Interviewer: The starting design is a 66-residue minibinder against a DUF309 domain-containing protein from Cyanophyceae.

Target: MDTEIPEEFWQGIDQFNQSDFYACHDTLEAIWIEAPVLDKNFYQGILQIAVGLYHLGNHNWRGAVILMGEGLNRLSNYQPDYHGIDVEQLIDETSEFLGQVQQIGTDRVSQIVLIPTSSEGQIFLRPPIIQKVQSSA

Starting binder: MTLEEHARRAVERFAEEANGNADSAGWYSLFFLADNLPLDARELRRAKSHIESIIREVQAEQARAQ

Computed backbone of the complex, before any changes:
């Protein structure tokens, strides 16, 4: 156990899982700036996924794809889990989600809805969820 | 090159990609600096401050050009 996480980290995770990606960014950025060297890429990886999802909700396809891809790459070094986060699950879900976004393409990005609604011409995607590891390992 | 000069180049690089969204340009710039410079916490805070200031300059210049 080389480092400890701030309590505010879990607030950022809750914000992420509620699709409040702007607030998640604000919370995690503050933590990331002050983070020890070992944890910088862990926080930045999650942060970039959150910012990517924020941009996707605003129909910025290229920004979303770039940031989510960079975030995934950064998190690869923290598998299978780190600081109570199931990193492998997050990578798997985000990779699948990113594949769906890439298949949709820039032409249809404006049709994407990250929270399900009853609307014609909508493409409903569920964002990834960050899960805690279970305390059996 | 100074940290402010690095921040200015980063903002210039990402301003078009952000399509006029100041928050996006700032966030891309800070990630870019963090990836390409060995910044400690103090330097990262200063980089964020420089980026924010530069974005305000760009926005002010755009408003005057109208």
């Amino acid at each position: 156990m080389d480092t400890e996480i701030p309590e505010e980290f879990w607030q950022g995770i809750d914000q992420f899982n509620q699709s409040d990606f702007y607030a998640c960014h604000d919370t995690l950025e503050a933590i990331w700036i002050e983070a020890p060297v070992l944890d910088k890429n862990f926080y930045q990886g999650i942060l970039q996924i959150a910012v990517g999802l924020y941009h996707l909700g605003n129909h910025n396809w290229r920004g979303a794809v770039i940031l989510m891809g960079e975030g995934l790459n950064r998190l690869s070094n923290y598998q299978p889990d780190y600081h109570g986060i199931d990193v492998e699950q997050l990578i798997d879900e985000t990779s699948e989600f990113l594949g769906q976004v890439q298949q949709i393409g820039t032409d249809r990005v404006s049709q994407i809805v990250l929270i399900p609604t009853s609307s014609e011409g909508q493409i409903f995607l569920r964002p990834p969820i960050i899960q805690k590891v279970q305390s059996s390992a | 090159m100074t940290l402010e000069e690095h921040a200015r180049r980063a903002v210039e690089r990402f301003a078009e990609e952000a399509n006029g969204n100041a928050d996006s340009a700032g966030w891309y710039s800070l990630f870019f600096l963090a990836d390409n410079l060995p910044l400690d916490a103090r330097e990262l805070r200063r980089a964020k401050s420089h980026i924010e200031s530069i974005i305000r300059e760009v926005q002010a210049e755009q408003a005057r050009a109208q």

How does it sit?

Designer: Its second helix supplies most of the interface. Binder Trp27 lies against target Tyr22, His25, Val51, Tyr54 and His55, while binder Phe31 nestles among target Trp32, Gln44, Leu47, Gln48, Val51 and Leu67. Binder Asp35 pairs with target Arg74. From the third helix, Arg45 and Lys48 form salt bridges to target Glu34 and Glu29. However plausible, all these structures and binding effects are computed, not measured.

Interviewer: What do you anticipate from the first trial, p.Asp23Glu + p.Trp27His in the binder?

Designer: A predicted improvement. The longer Glu23 moves its hydrogen bond and packing from target Tyr22 to Tyr54. The smaller His27 still meets target His25, Val51 and Tyr54, leaves Tyr22, and hydrogen-bonds to His55 instead of His25. Either change could be responsible. Both carry forward into the parent, the best design so far, on which each trial builds.

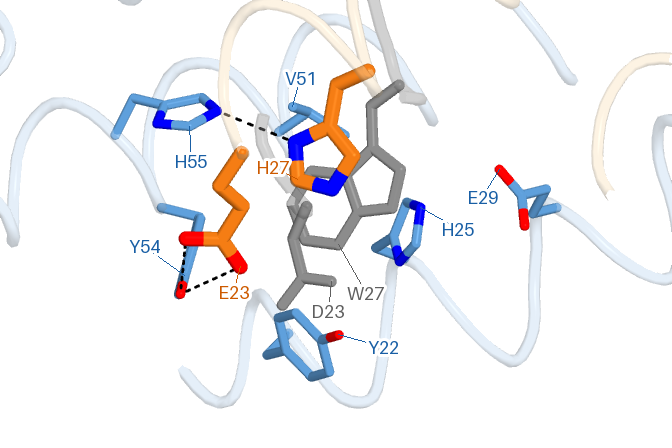
Binder p.Asp23Glu + p.Trp27His near target Tyr22, His25, Tyr54 and His55, with old side chains gray, new ones orange and target residues blue. The close-ups each come from a single predicted structure, whose polar contacts are dashed; a bond that most other predictions lack is treated as absent in the text.

Interviewer: How's binding affected by p.Tyr28Phe?

Designer: Positively, by prediction. Without its hydroxyl, the ring loses a hydrogen bond to target Glu70 but keeps Ile66 and Leu67 and adds Gly63. This largely nonpolar patch seems to suit a plain aromatic ring. Phe28 joins the parent.

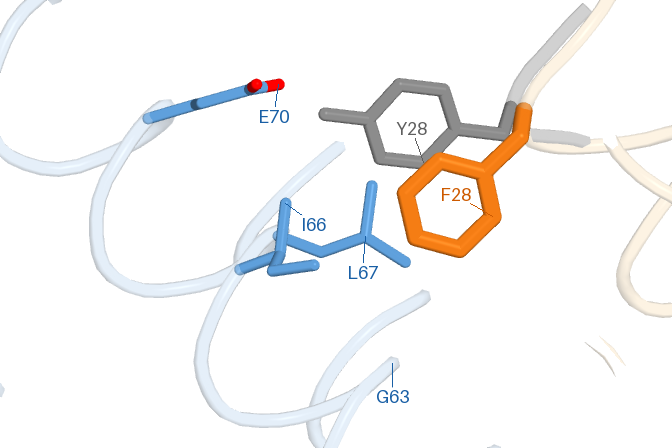
Binder p.Tyr28Phe beside target Gly63, Ile66, Leu67 and Glu70.

Interviewer: What would you expect from p.Ala41Ile + p.Leu44Phe?

Designer: Expect much weaker binding. On the third helix, Ile41 adds target Ile33 to alanine's contact with Glu34, and Phe44 meets target Trp32 and Ile33 as leucine does. Binder His27, however, loses target His25 and Tyr54. The added bulk may shift how the binder sits. The parent stays.

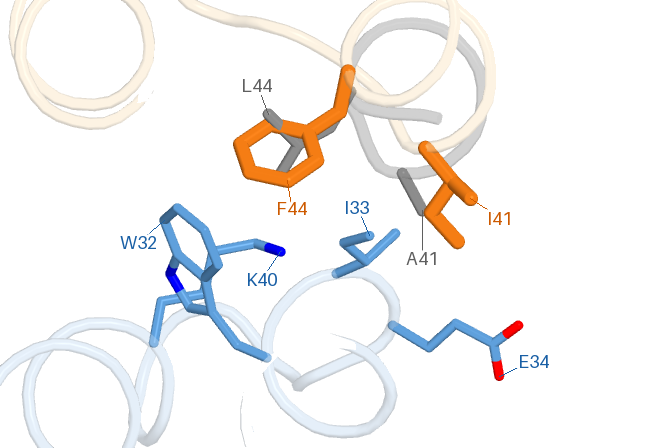
Binder p.Ala41Ile + p.Leu44Phe with target Trp32, Ile33, Glu34 and Lys40.

Interviewer: Is binding lower or higher after p.Asp35Ser?

Designer: Far lower, as modelled. Aspartate on the second helix hydrogen-bonds to target Gln44 and forms a salt bridge with Arg74. Serine hydrogen-bonds to both but is neutral, which suggests the charge matters.

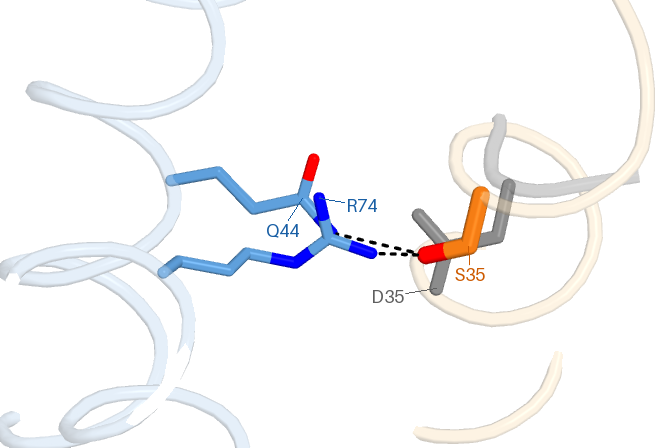
Binder p.Asp35Ser with target Gln44 and Arg74.

Interviewer: What outcome would you anticipate for p.Phe28Tyr + p.Asp35Trp?

Designer: A large predicted decline. This restores the less favored tyrosine and replaces the acid facing target Arg74 with a bulky ring. The binder cannot be placed reliably, so there are no new contacts to explain the result.

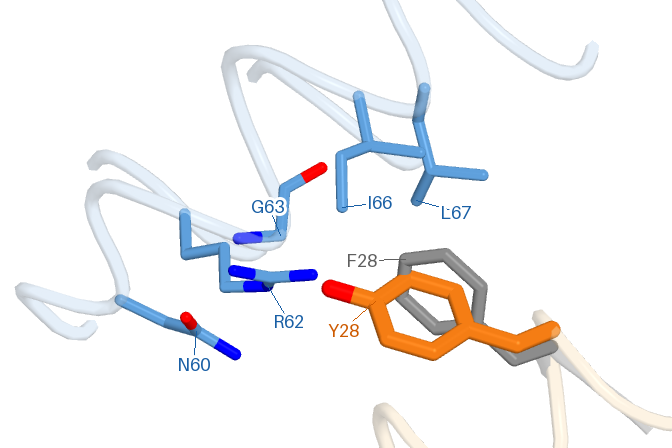
Binder p.Phe28Tyr with target Gly63, Ile66 and Leu67.

Interviewer: How does p.Ser24Leu affect binding?

Designer: It doesn't, really, in the prediction. Serine on the second helix only grazes target His55 and Asn60, whereas leucine rests against both and Gly63. Meanwhile, binder His27 and Leu30 lose target Tyr54 and Glu29 respectively, perhaps cancelling the gain. The parent keeps serine.

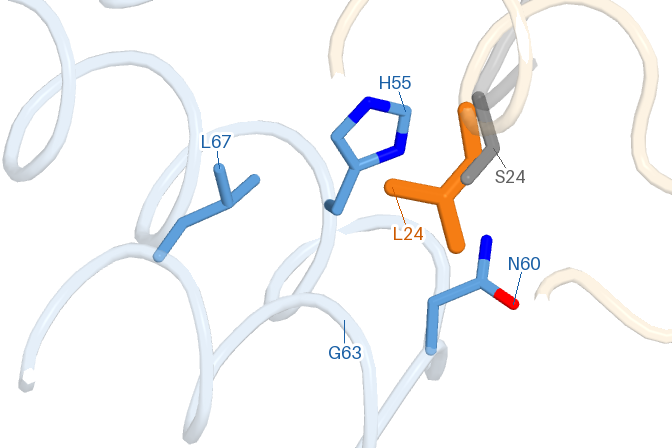
Binder p.Ser24Leu near target His55, Asn60 and Gly63.

Interviewer: What should I expect with p.Glu17Tyr?

Designer: Expect substantially weaker binding. Glutamate on the first helix just brushes target Arg62, while tyrosine lies against Arg62 and Ile66. But binder Phe28 loses that same Ile66, and binder His27 and Leu30 lose target His25 and Glu29. The new ring may disturb the second helix's fit.

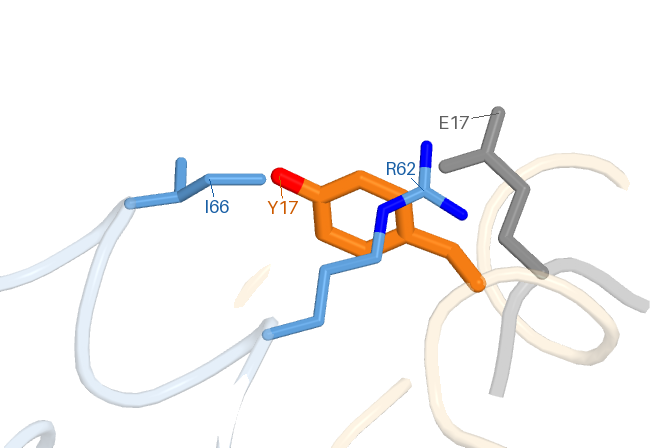
Binder p.Glu17Tyr beside target Arg62 and Ile66.

Interviewer: Is binding lower or higher with p.Phe31Thr + p.Arg45Lys?

Designer: Much lower, by prediction. Threonine gives up the ring's broad contact at the center of the interface and scarcely reaches target Gln44 and Gln48. Lys45 preserves arginine's contacts with target Ile33 and Glu34. The missing ring is the likelier cause, though this trial doesn't separate the two.

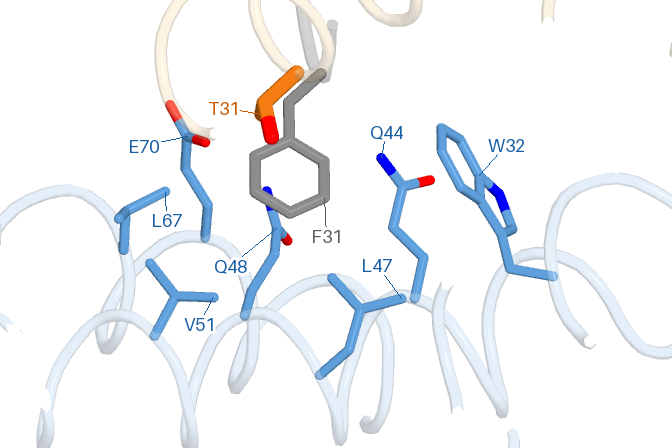
Binder p.Phe31Thr among target Trp32, Gln44, Gln48 and Leu67.

Interviewer: What would you anticipate from p.Arg13Phe + p.Phe28Met?

Designer: A decline in modelled binding. Position 13, on the first helix, has no lasting target contact with either side chain, and Met28 meets target Gly63, Ile66 and Leu67 just as phenylalanine does. Those contacts don't explain the drop.

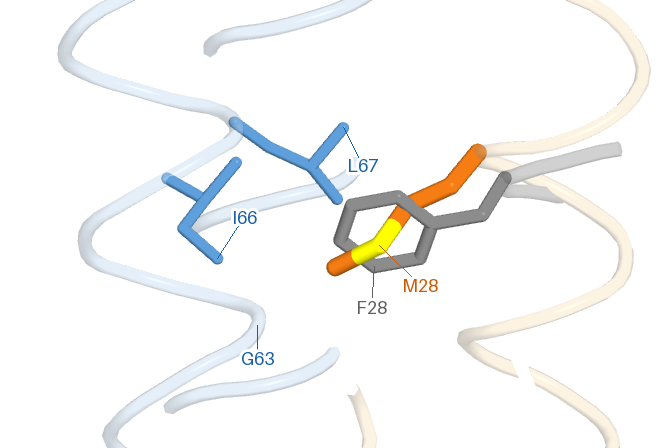
Binder p.Phe28Met with target Gly63, Ile66 and Leu67.

Interviewer: How's binding affected by p.Ala34Val + p.Ala41Leu?

Designer: Very negatively, as computed. Binder Val34 keeps alanine's contact with target Trp32, and Leu41 reaches target Ile33 as well as Glu34. Farther along the interface, binder Glu23 and His27 both lose target Tyr54. Enlarging these alanines may tilt the binder.

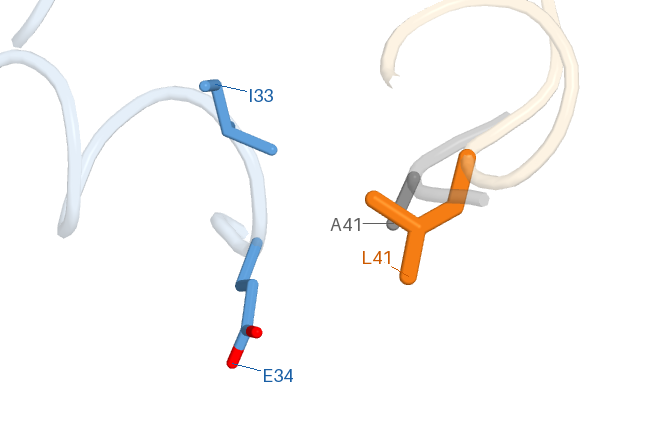
Binder p.Ala41Leu beside target Ile33 and Glu34.

Interviewer: What would you expect if p.Leu30Glu + p.Ala41His were applied?

Designer: Expect far weaker binding. Glu30 keeps leucine's place against target Trp32 and Glu29, so two negative charges now sit close together. His41 stays by target Glu34 and adds a hydrogen bond to the backbone of Ile33. Repulsion is plausible, but histidine's bulk may contribute.

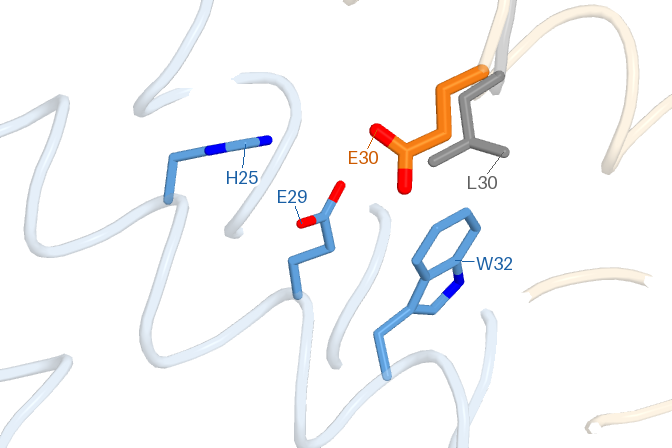
Binder p.Leu30Glu near target His25, Glu29 and Trp32.

Interviewer: Does binding come out lower or higher after p.Asp35Glu?

Designer: Lower, in the prediction. Glutamate retains the hydrogen bond to target Gln44 and the salt bridge with Arg74, but its longer chain brings the charge near target Glu70. Length appears to matter alongside charge.

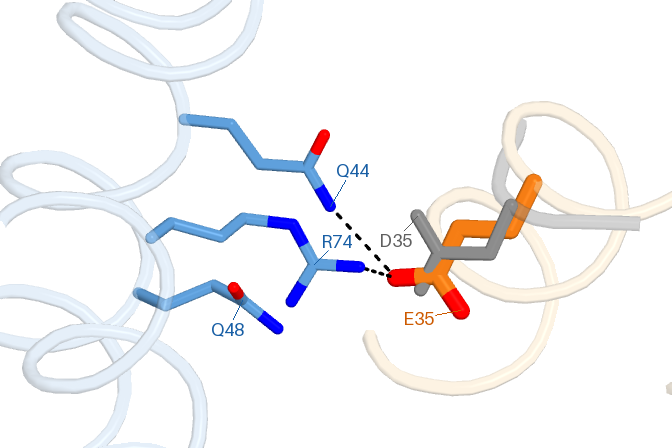
Binder p.Asp35Glu with target Gln44, Gln48 and Arg74.

Interviewer: What outcome do you anticipate for p.Ser24Leu + p.Phe31Gln?

Designer: A steep predicted decline. Leu24 settles against target His55 and Gly63, but Gln31 retains only target Gln48 of the ring's partners. Since Leu24 alone makes little difference, the likely cause is a polar amide replacing the hydrophobic ring.

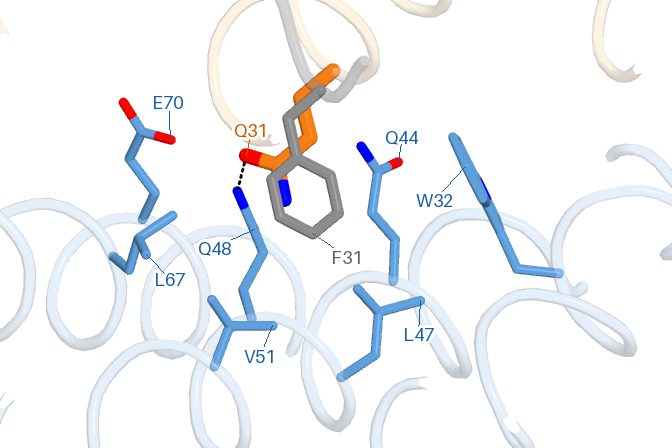
Binder p.Phe31Gln among target Trp32, Leu47, Gln48 and Val51.

Interviewer: How does binding respond to p.Asp35Thr + p.Leu44Phe?

Designer: Very negatively, as modelled. Thr35 trades the salt bridge with target Arg74 for a hydrogen bond and loses target Gln44. Binder Phe44 adds target Lys40 to Trp32 and Ile33. The lost charge echoes the serine variant, though neither change is isolated here.

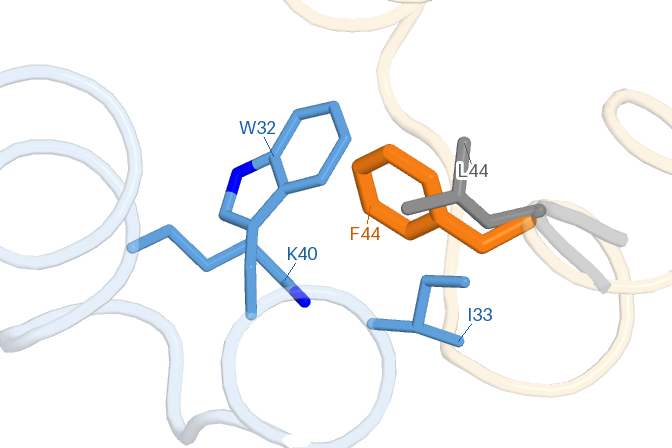
Binder p.Leu44Phe beside target Trp32, Ile33 and Lys40.

Interviewer: What would you expect of p.Leu30Met + p.Arg45Val?

Designer: Expect weaker binding, likely. Met30 keeps target Trp32 and exchanges Glu29 for Ile33. The short, neutral Val45 loses the salt bridge to target Glu34 and hardly reaches Ile33. That lost pairing could explain it, but methionine may share the cost.

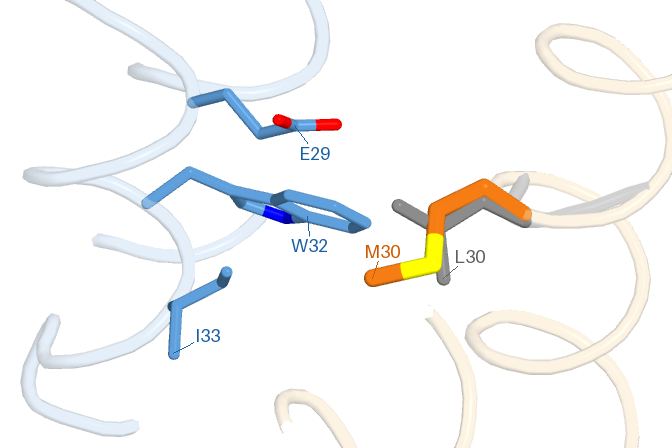
Binder p.Leu30Met with target Glu29, Trp32 and Ile33.

Interviewer: Is binding lower or higher after p.Glu23Asn + p.Lys48Tyr?

Designer: Far lower, by prediction. The shorter Asn23 loses the hydrogen bond and close contact with target Tyr54. Binder Tyr48 still meets target Glu29, but a hydrogen bond replaces lysine's salt bridge. Either loss could matter.

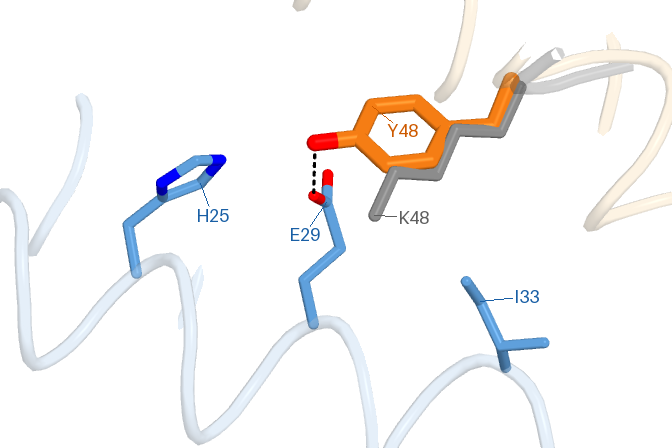
Binder p.Lys48Tyr near target His25, Glu29 and Ile33.

Interviewer: What would you anticipate with p.Ala18Phe + p.Ser24Leu?

Designer: An improvement in predicted binding. On the first helix, Phe18 reaches target Gly63, where alanine makes no lasting contact. Leu24 turns serine's glancing touch on target His55 and Asn60 into close packing. Binder Glu17 also gains target Arg62, and binder Glu23 gains target His55. Leu24 alone is about neutral, so the benefit presumably comes from Phe18 or from the two hydrophobic side chains together. Both enter the parent.

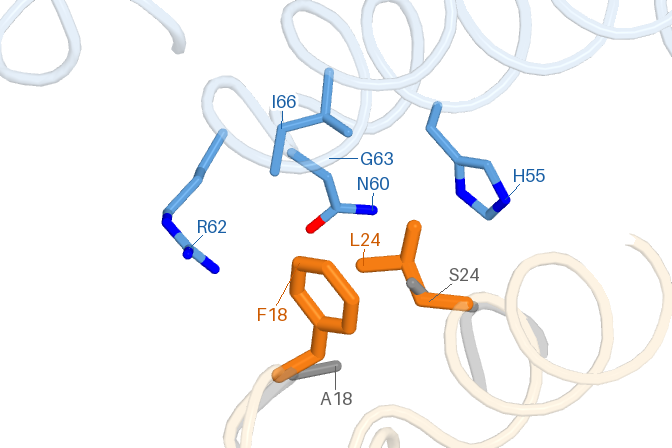
Binder p.Ala18Phe + p.Ser24Leu with target His55, Asn60, Arg62 and Gly63.

Interviewer: How's binding affected by p.Asp35Phe + p.Arg45Lys?

Designer: Negatively, as computed. Phe35 leans on target Arg74 but loses both the salt bridge and the hydrogen bond to target Gln44. Lys45 again preserves the contacts with target Ile33 and Glu34, so the missing aspartate is the likelier, though unproven, cause.

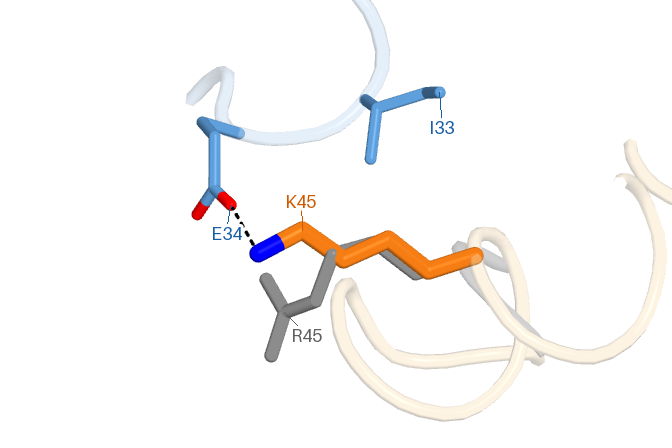
Binder p.Arg45Lys beside target Ile33 and Glu34.

Interviewer: What would you expect from p.Phe31Ser?

Designer: Expect weaker binding. Serine hydrogen-bonds to target Gln44 and Arg74 but gives up all the ring's packing, and binder Glu23 and His27 sit less snugly against target Tyr54. New polar bonds apparently don't make up for the lost hydrophobic contact.

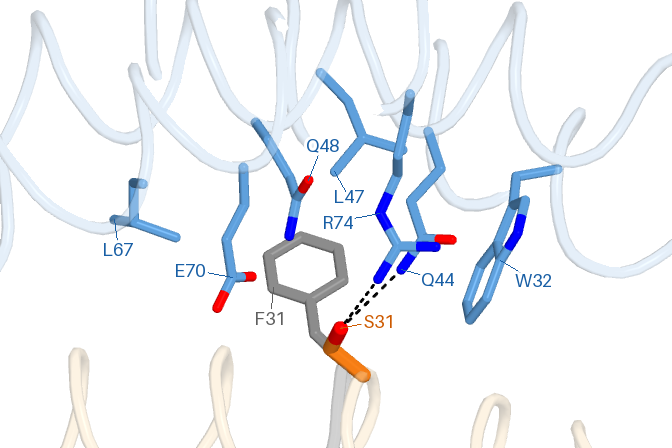
Binder p.Phe31Ser among target Trp32, Gln44, Leu67 and Arg74.

Interviewer: Which variant ranks best overall?

Designer: The one carrying p.Ala18Phe + p.Asp23Glu + p.Ser24Leu + p.Trp27His + p.Tyr28Phe. Its predicted binding is far better than the starting design's, and its interface is modelled with confidence.

Its sequence: MTLEEHARRAVERFAEEFNGNAELAGHFSLFFLADNLPLDARELRRAKSHIESIIREVQAEQARAQ

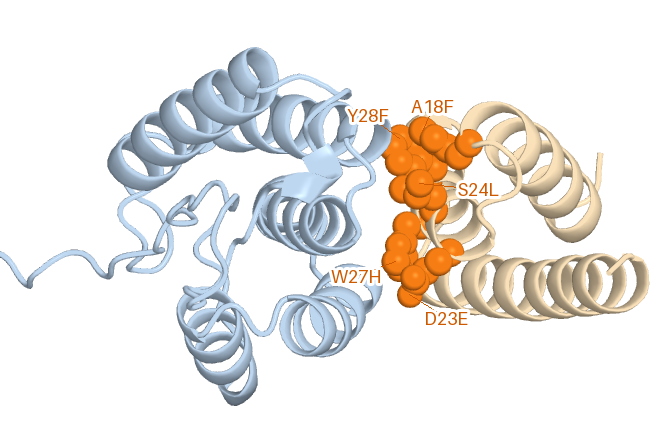
The whole final complex, with the target pale blue, the binder pale orange and side chains that differ from the start as orange spheres.

Interviewer: So what does this target want from a binder?

Designer: The predictions favor a second helix with a hydrophobic center: Phe31 between target Trp32, Val51 and Leu67, Phe28 against target Gly63, Ile66 and Leu67, and Leu30 on target Trp32. Around that center, they favor well-placed polar groups: the short acid Asp35 for target Gln44 and Arg74, and Glu23 with His27, supported only as a pair, for target Tyr54 and His55. Binder Phe18 and Leu24 together extend the nonpolar contact around target Asn60 and Gly63. On the third helix, the best variant keeps the positive Arg45 and Lys48 opposite target Glu34 and Glu29.

The predictions disfavor small or polar residues at binder position 31, a neutral or longer side chain at 35, and tyrosine at 17. With less certainty, because those changes come in pairs, they also disfavor an acid at binder position 30 and extra bulk at 34, 41 and 44. Added contact tends to be favored only when the second helix keeps its existing fit.